Researcher: The target is a DUF6894 family protein from an unclassified Bradyrhizobium.

Target sequence: MSLFYFDIWDGESLVVDEEGLDLASRRAAEIEAALSLADIAKQLEPFDSSDGLAIIVRDASGPVSRATFIGERVRQVN

Starting nanobody, numbered sequentially: DVQLQASGGGSVQAGGSLRLSCVASQNISSFSSMGWYRQVPGSQRERVALIVRRFILHAGSVEGRFTISRDNAKNSIYLQMNNLKPEDSAVYYCRAYVGQYYWGQGTQVTVSS

All structures and effects here come from computation, not experiment.

Would you expect F55Y and A59Y to help this binder engage the target?

Modeller: No, they should hinder engagement. In CDR2, F55 lies against target F6, I8 and S36, while A59 has no lasting contact. The variant cannot be placed reliably, so the cause is unclear. The starting nanobody remains our template.

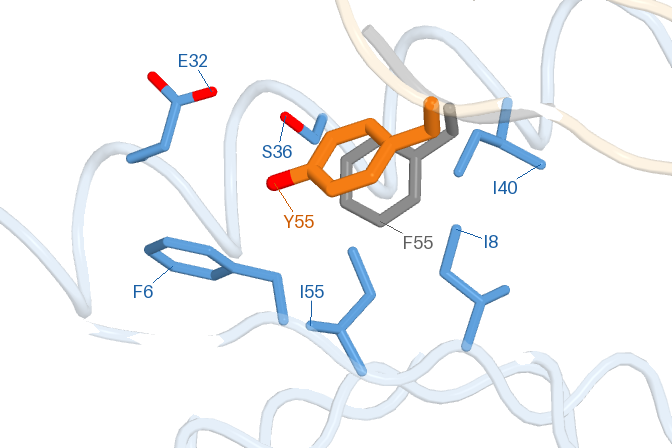
F55Y near target F6, I8 and S36, with the old side chain gray, the new orange and target residues blue. In every panel, a dashed line is a polar contact in that particular model; the discussion ignores those that don't recur across predictions.

Researcher: Is V52Y with F55Y and A59Y an upgrade over the template?

Modeller: No, it's a large predicted downgrade. V52 in CDR2 rests against target D39, I40 and Q43. Three larger side chains might crowd this loop, but the design's position is too uncertain to tell.

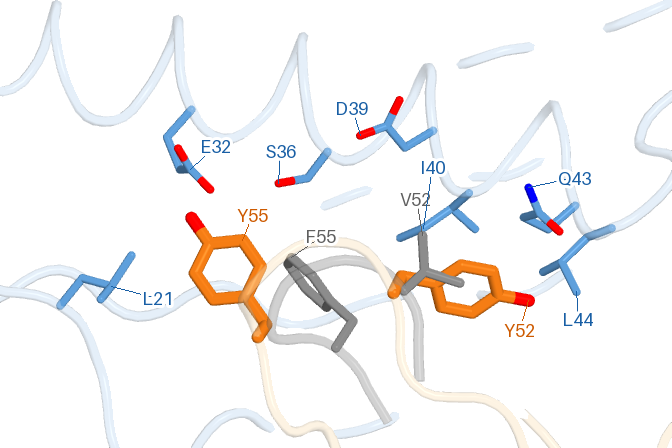
F55Y and V52Y laid onto the template's pose, near target S36, D39, I40 and Q43.

Researcher: How do S32E and F55Y look for binding?

Modeller: Unremarkable, with predicted binding about unchanged. Y55 keeps phenylalanine's contacts and adds target I40, but CDR1 position 32, previously free, brings a negative charge near target D39. Framework contacts grow while others in CDR2 fade, perhaps cancelling out. The template stays.

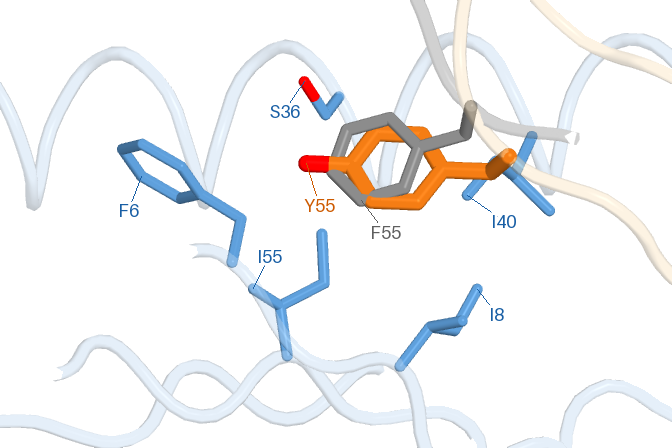
F55Y among target F6, I8, S36 and I40.

Researcher: What's your verdict on L50H, R53N and L57H: help, hindrance or neither?

Modeller: A major predicted hindrance, with no dependable pose. Binder R53 forms salt bridges with target E32 and D39, which neutral asparagine cannot. L50 and L57 touch target Q43 and I8, and histidine may be too polar to replace them.

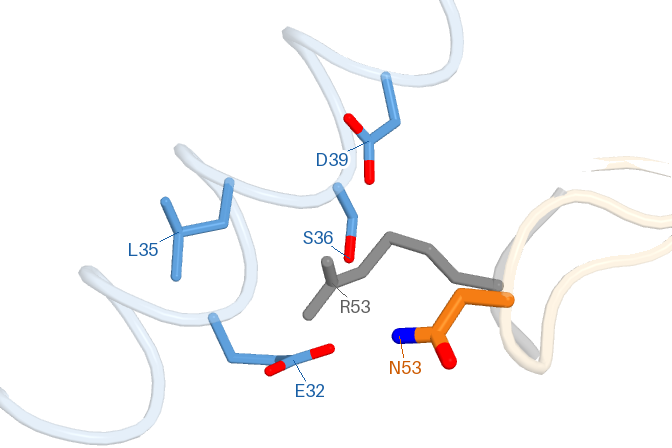
R53N laid onto the template's pose, near target E32, S36 and D39.

Researcher: Should S33L, V52D and R54V help engagement?

Modeller: No, they should hinder it severely. The pose is unresolved, but the substitutions remove the groups behind S33's hydrogen bond to target Q43 and R54's salt bridge to target D17. Aspartate at 52 could also repel target D39.

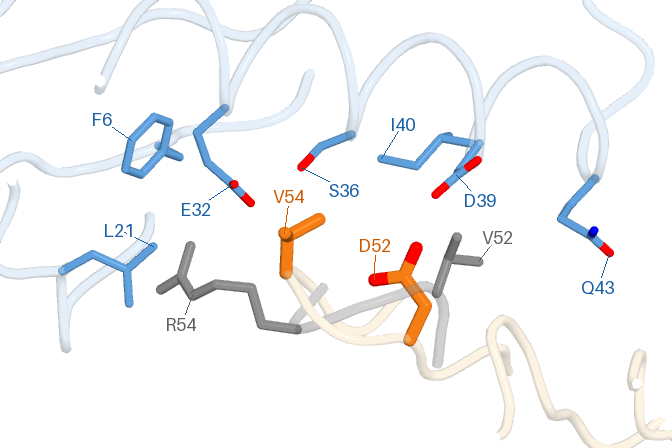
R54V and V52D laid onto the template's pose, near target L21, D39 and I40.

Researcher: Are V52Y and L57F an upgrade?

Modeller: Yes, a large predicted upgrade, and this becomes the template. Y52 keeps valine's contacts and adds a hydrogen bond to target D39. F57 extends beyond target I8 to D10 and V15. Both rings seem to cover more surface, though their contributions can't be separated. Binder R53 loses some contact.

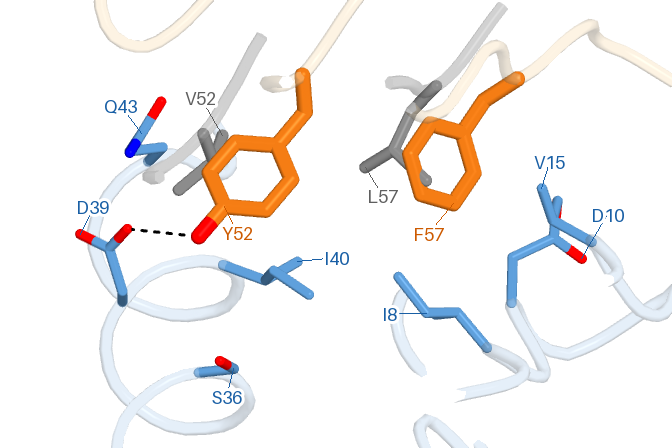
V52Y and L57F with target I8, D10, V15, D39, I40 and Q43.

Researcher: How do F57I, Y97H and Y101H look?

Modeller: Poor; predicted binding deteriorates sharply, leaving no trustworthy placement. F57 loses its broad ring. In CDR3, both tyrosines lean on target Q43, and Y101 hydrogen bonds to the backbone of target K42 and Q43. Shrinking all three may remove too much support.

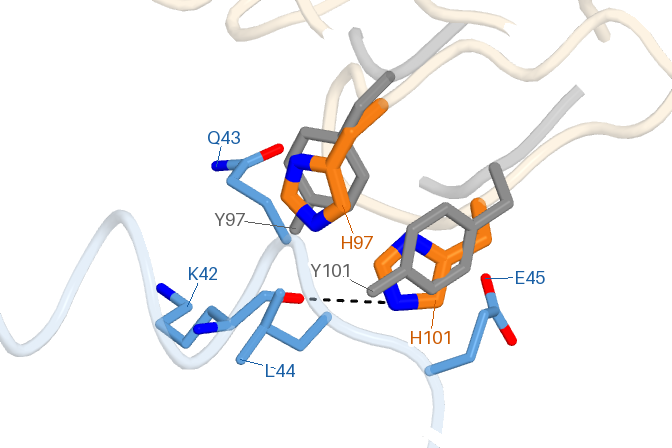
Y101H and Y97H near target K42, Q43, L44 and E45.

Researcher: And your verdict on R53E, R54G and Y101F?

Modeller: A strong predicted hindrance. Glutamate at 53 would face the target's acidic E32, glycine cannot bridge to target D17, and phenylalanine lacks Y101's hydroxyl. These are only plausible causes, since the design finds no convincing position.

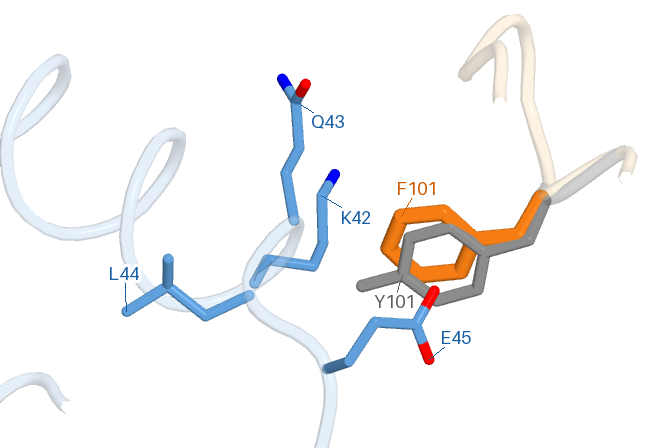
Y101F laid onto the template's pose, near target K42, Q43 and E45.

Researcher: Would S33T, R53I and Y101W help the binder engage?

Modeller: No, engagement should suffer greatly, and the pose is uncertain. Branching at 33 or extra bulk at 101 could disturb their hydrogen bonds around target Q43. R53 only grazes target E32 in this template, though its charge may still matter.

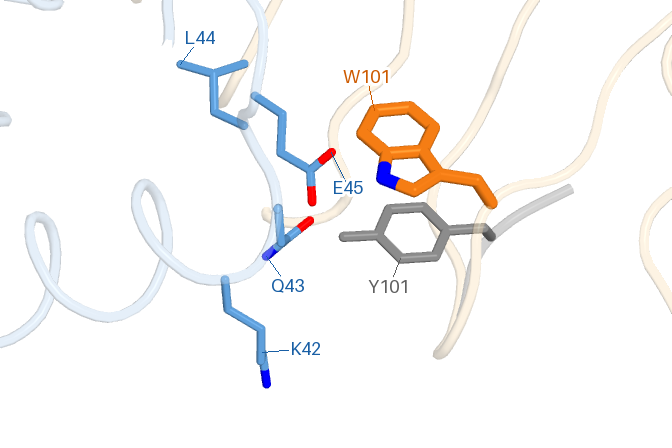
Y101W near target K42, Q43, L44 and E45.

Researcher: Are F55Y, A59Y and Y101H an upgrade?

Modeller: Yes, a predicted upgrade, and we carry them forward. Y55 keeps its contacts and adds a hydrogen bond to the target's F6 backbone. Y59 now reaches target D10, E12 and S13, hydrogen bonding to D10. H101 trades its backbone bonds for one to target E45. All three appeared in weaker designs earlier, so their value seems to depend on the surrounding residues.

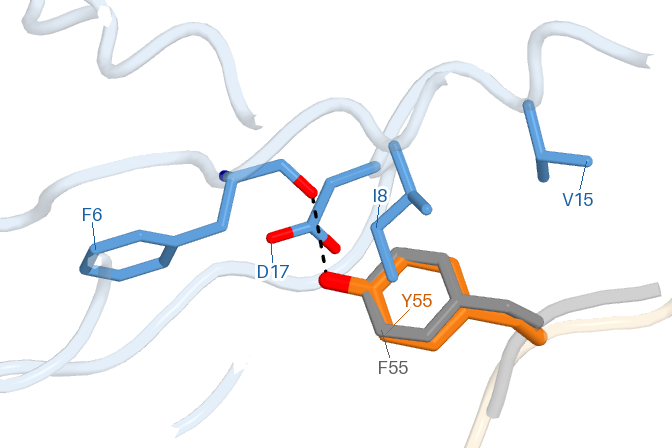
F55Y beside target F6, I8, V15 and D17.

Researcher: How does S32E with V98S look?

Modeller: Unremarkable, with modelled binding about the same. Binder position 32 only brushes target Q43 before and after, and 98 in CDR3 stays clear of the target. Neither substitution is kept.

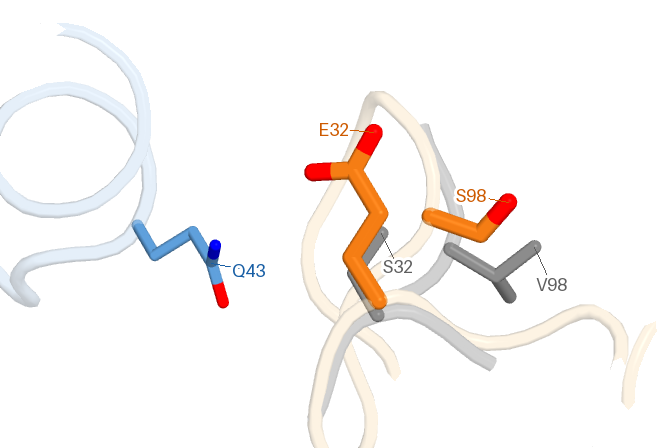
S32E and V98S, with target Q43.

Researcher: Are S32R, Y55H and I56F a help, a hindrance or neither?

Modeller: A large predicted hindrance. R32 gains a salt bridge to target D39, H55 keeps tyrosine's contacts, and 56 still just skims target V15, so local contacts don't explain it. Elsewhere, binder R47 and R95 lose salt bridges to target E12 and E45, which may contribute.

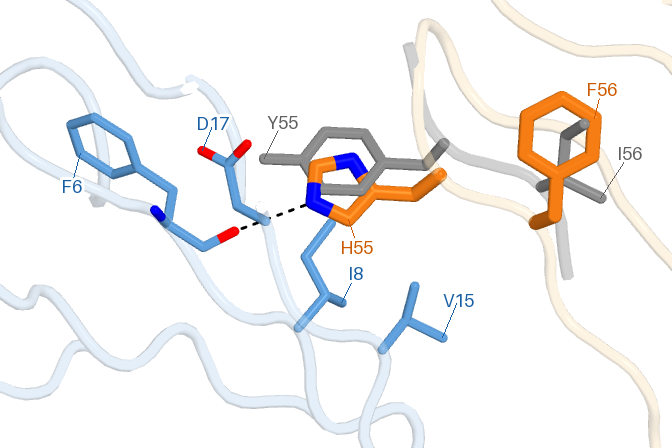
Y55H and I56F near target F6, I8, V15 and D17.

Researcher: Would you expect F57M and R95Y to help?

Modeller: No, they should hinder engagement badly. Methionine retains only target V15, giving up I8 and D10. Y95 in CDR3 keeps the bond to the target's Q43 backbone but loses the E45 salt bridge. Framework Y37 also releases target F47 and D48. The ring at 57 and charge at 95 both look useful.

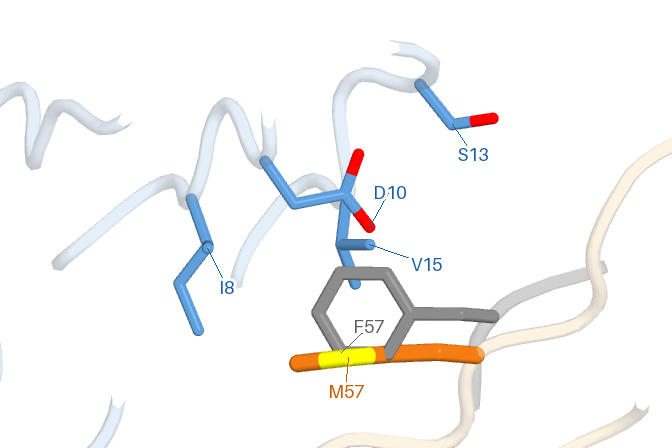
F57M near target I8, D10, S13 and V15.

Researcher: Is I56P with Y97L and H101N an upgrade?

Modeller: No, it's a steep predicted downgrade. L97 holds target Q43 but loses K42, and N101 loses its hold on both Q43 and E45. Position 56 stays marginal. Binder Y37 sheds contacts too, and gains at S33 and R47 apparently cannot compensate.

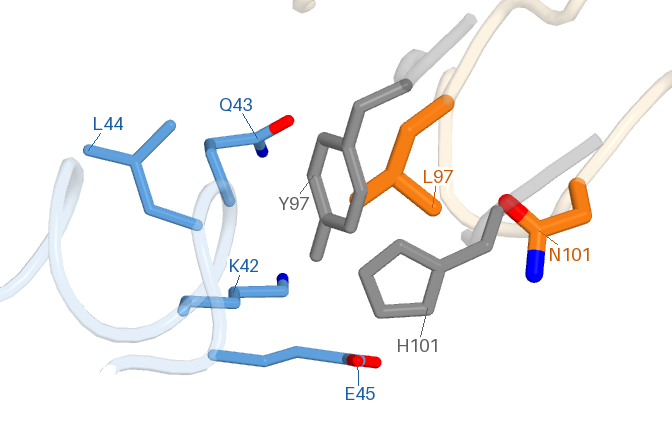
H101N and Y97L near target K42, Q43 and E45.

Researcher: How do S32N and Y52F look for binding?

Modeller: Poor; predicted binding deteriorates. F52 touches the same target residues as tyrosine but cannot hydrogen bond to D39. Since N32 makes only glancing contacts, the missing hydroxyl is the likelier cause, though it isn't isolated.

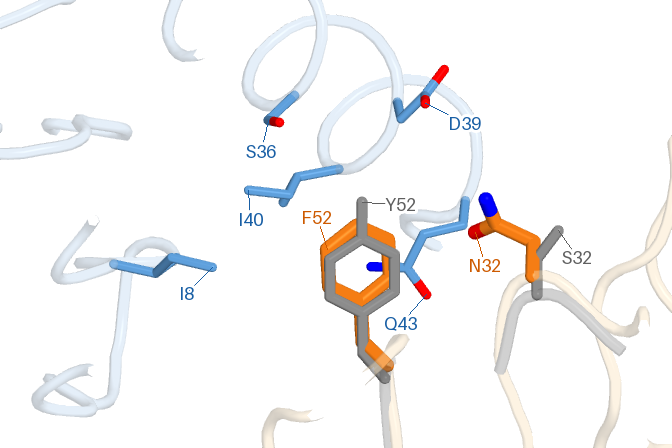
Y52F and S32N near target I8, D39, I40 and Q43.

Researcher: What's your verdict on Y55R and H101K?

Modeller: A severe predicted hindrance, without a reliable pose. Flexible, charged chains replace rings that fit against target I8 and V15, and against Q43 and E45. Positive charge alone apparently isn't enough, even beside acidic residues.

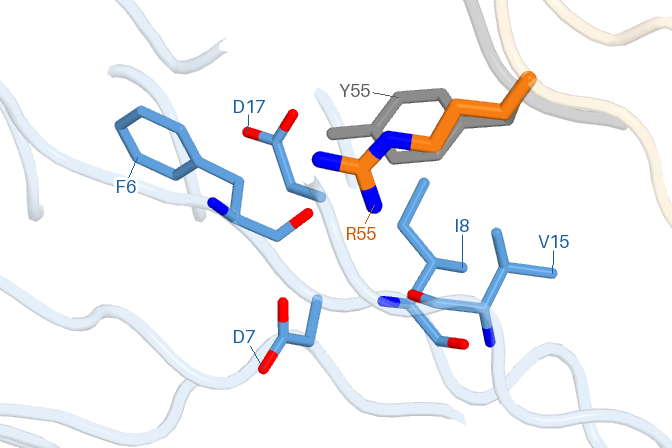
Y55R laid onto the template's pose, near target F6, I8, V15 and D17.

Researcher: Would S32E, M34E and H58Y help engagement?

Modeller: Yes, they should help, and they enter the template. Binder E32 now forms a salt bridge with target K42, though it remains near D39. Position 58 goes from grazing target S13 to a backbone hydrogen bond with it. Position 34 has no steady contact either way. Earlier S32E designs were neutral, so it can't take the credit alone.

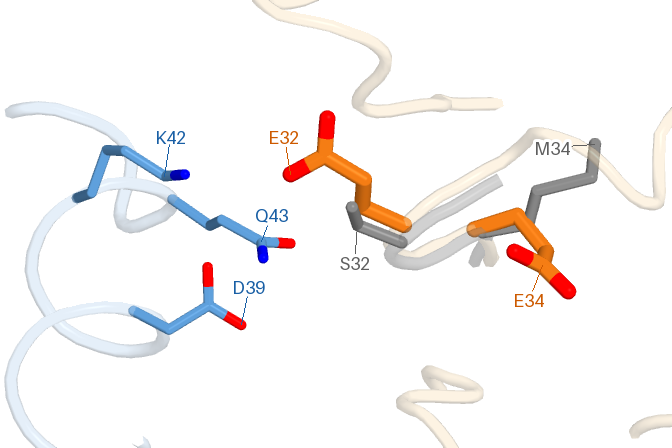
S32E and M34E, with target D39, K42 and Q43.

Researcher: Which design is best overall?

Modeller: That last one, predicted to bind far better than the start, with a confidently modelled interface. It carries S32E, M34E, V52Y, F55Y, L57F, H58Y, A59Y and Y101H.

Final sequence: DVQLQASGGGSVQAGGSLRLSCVASQNISSFESEGWYRQVPGSQRERVALIYRRYIFYYGSVEGRFTISRDNAKNSIYLQMNNLKPEDSAVYYCRAYVGQHYWGQGTQVTVSS

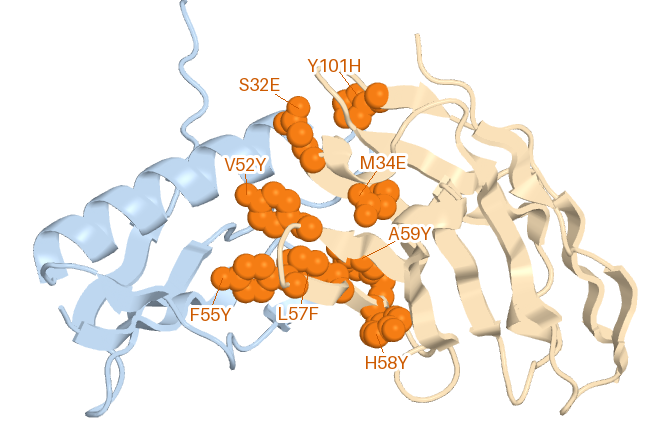
The final complex, target pale blue and binder pale orange, with changed side chains as orange spheres.

Researcher: What does this target want from a binder?

Modeller: The predictions favor aromatic CDR2 residues over the target's hydrophobic I8, V15 and I40, with hydroxyls reaching nearby polar groups. That means phenylalanine at 57 and tyrosines at 52, 55 and 59, bonding to target D39, the F6 backbone and D10 respectively.

They also favor arginines at 47, 53, 54 and 95 facing the target's acidic residues. Binder S33, Y97 and H101 hold the target's K42 to E45 stretch, while framework Y37, R45 and W103 meet target F47.

They disfavor combinations that strip those arginines, remove the hydroxyl at 52, or replace interface rings with non-aromatic chains. Since substitutions came in groups, these preferences are inferred, and each needs judging in its own template.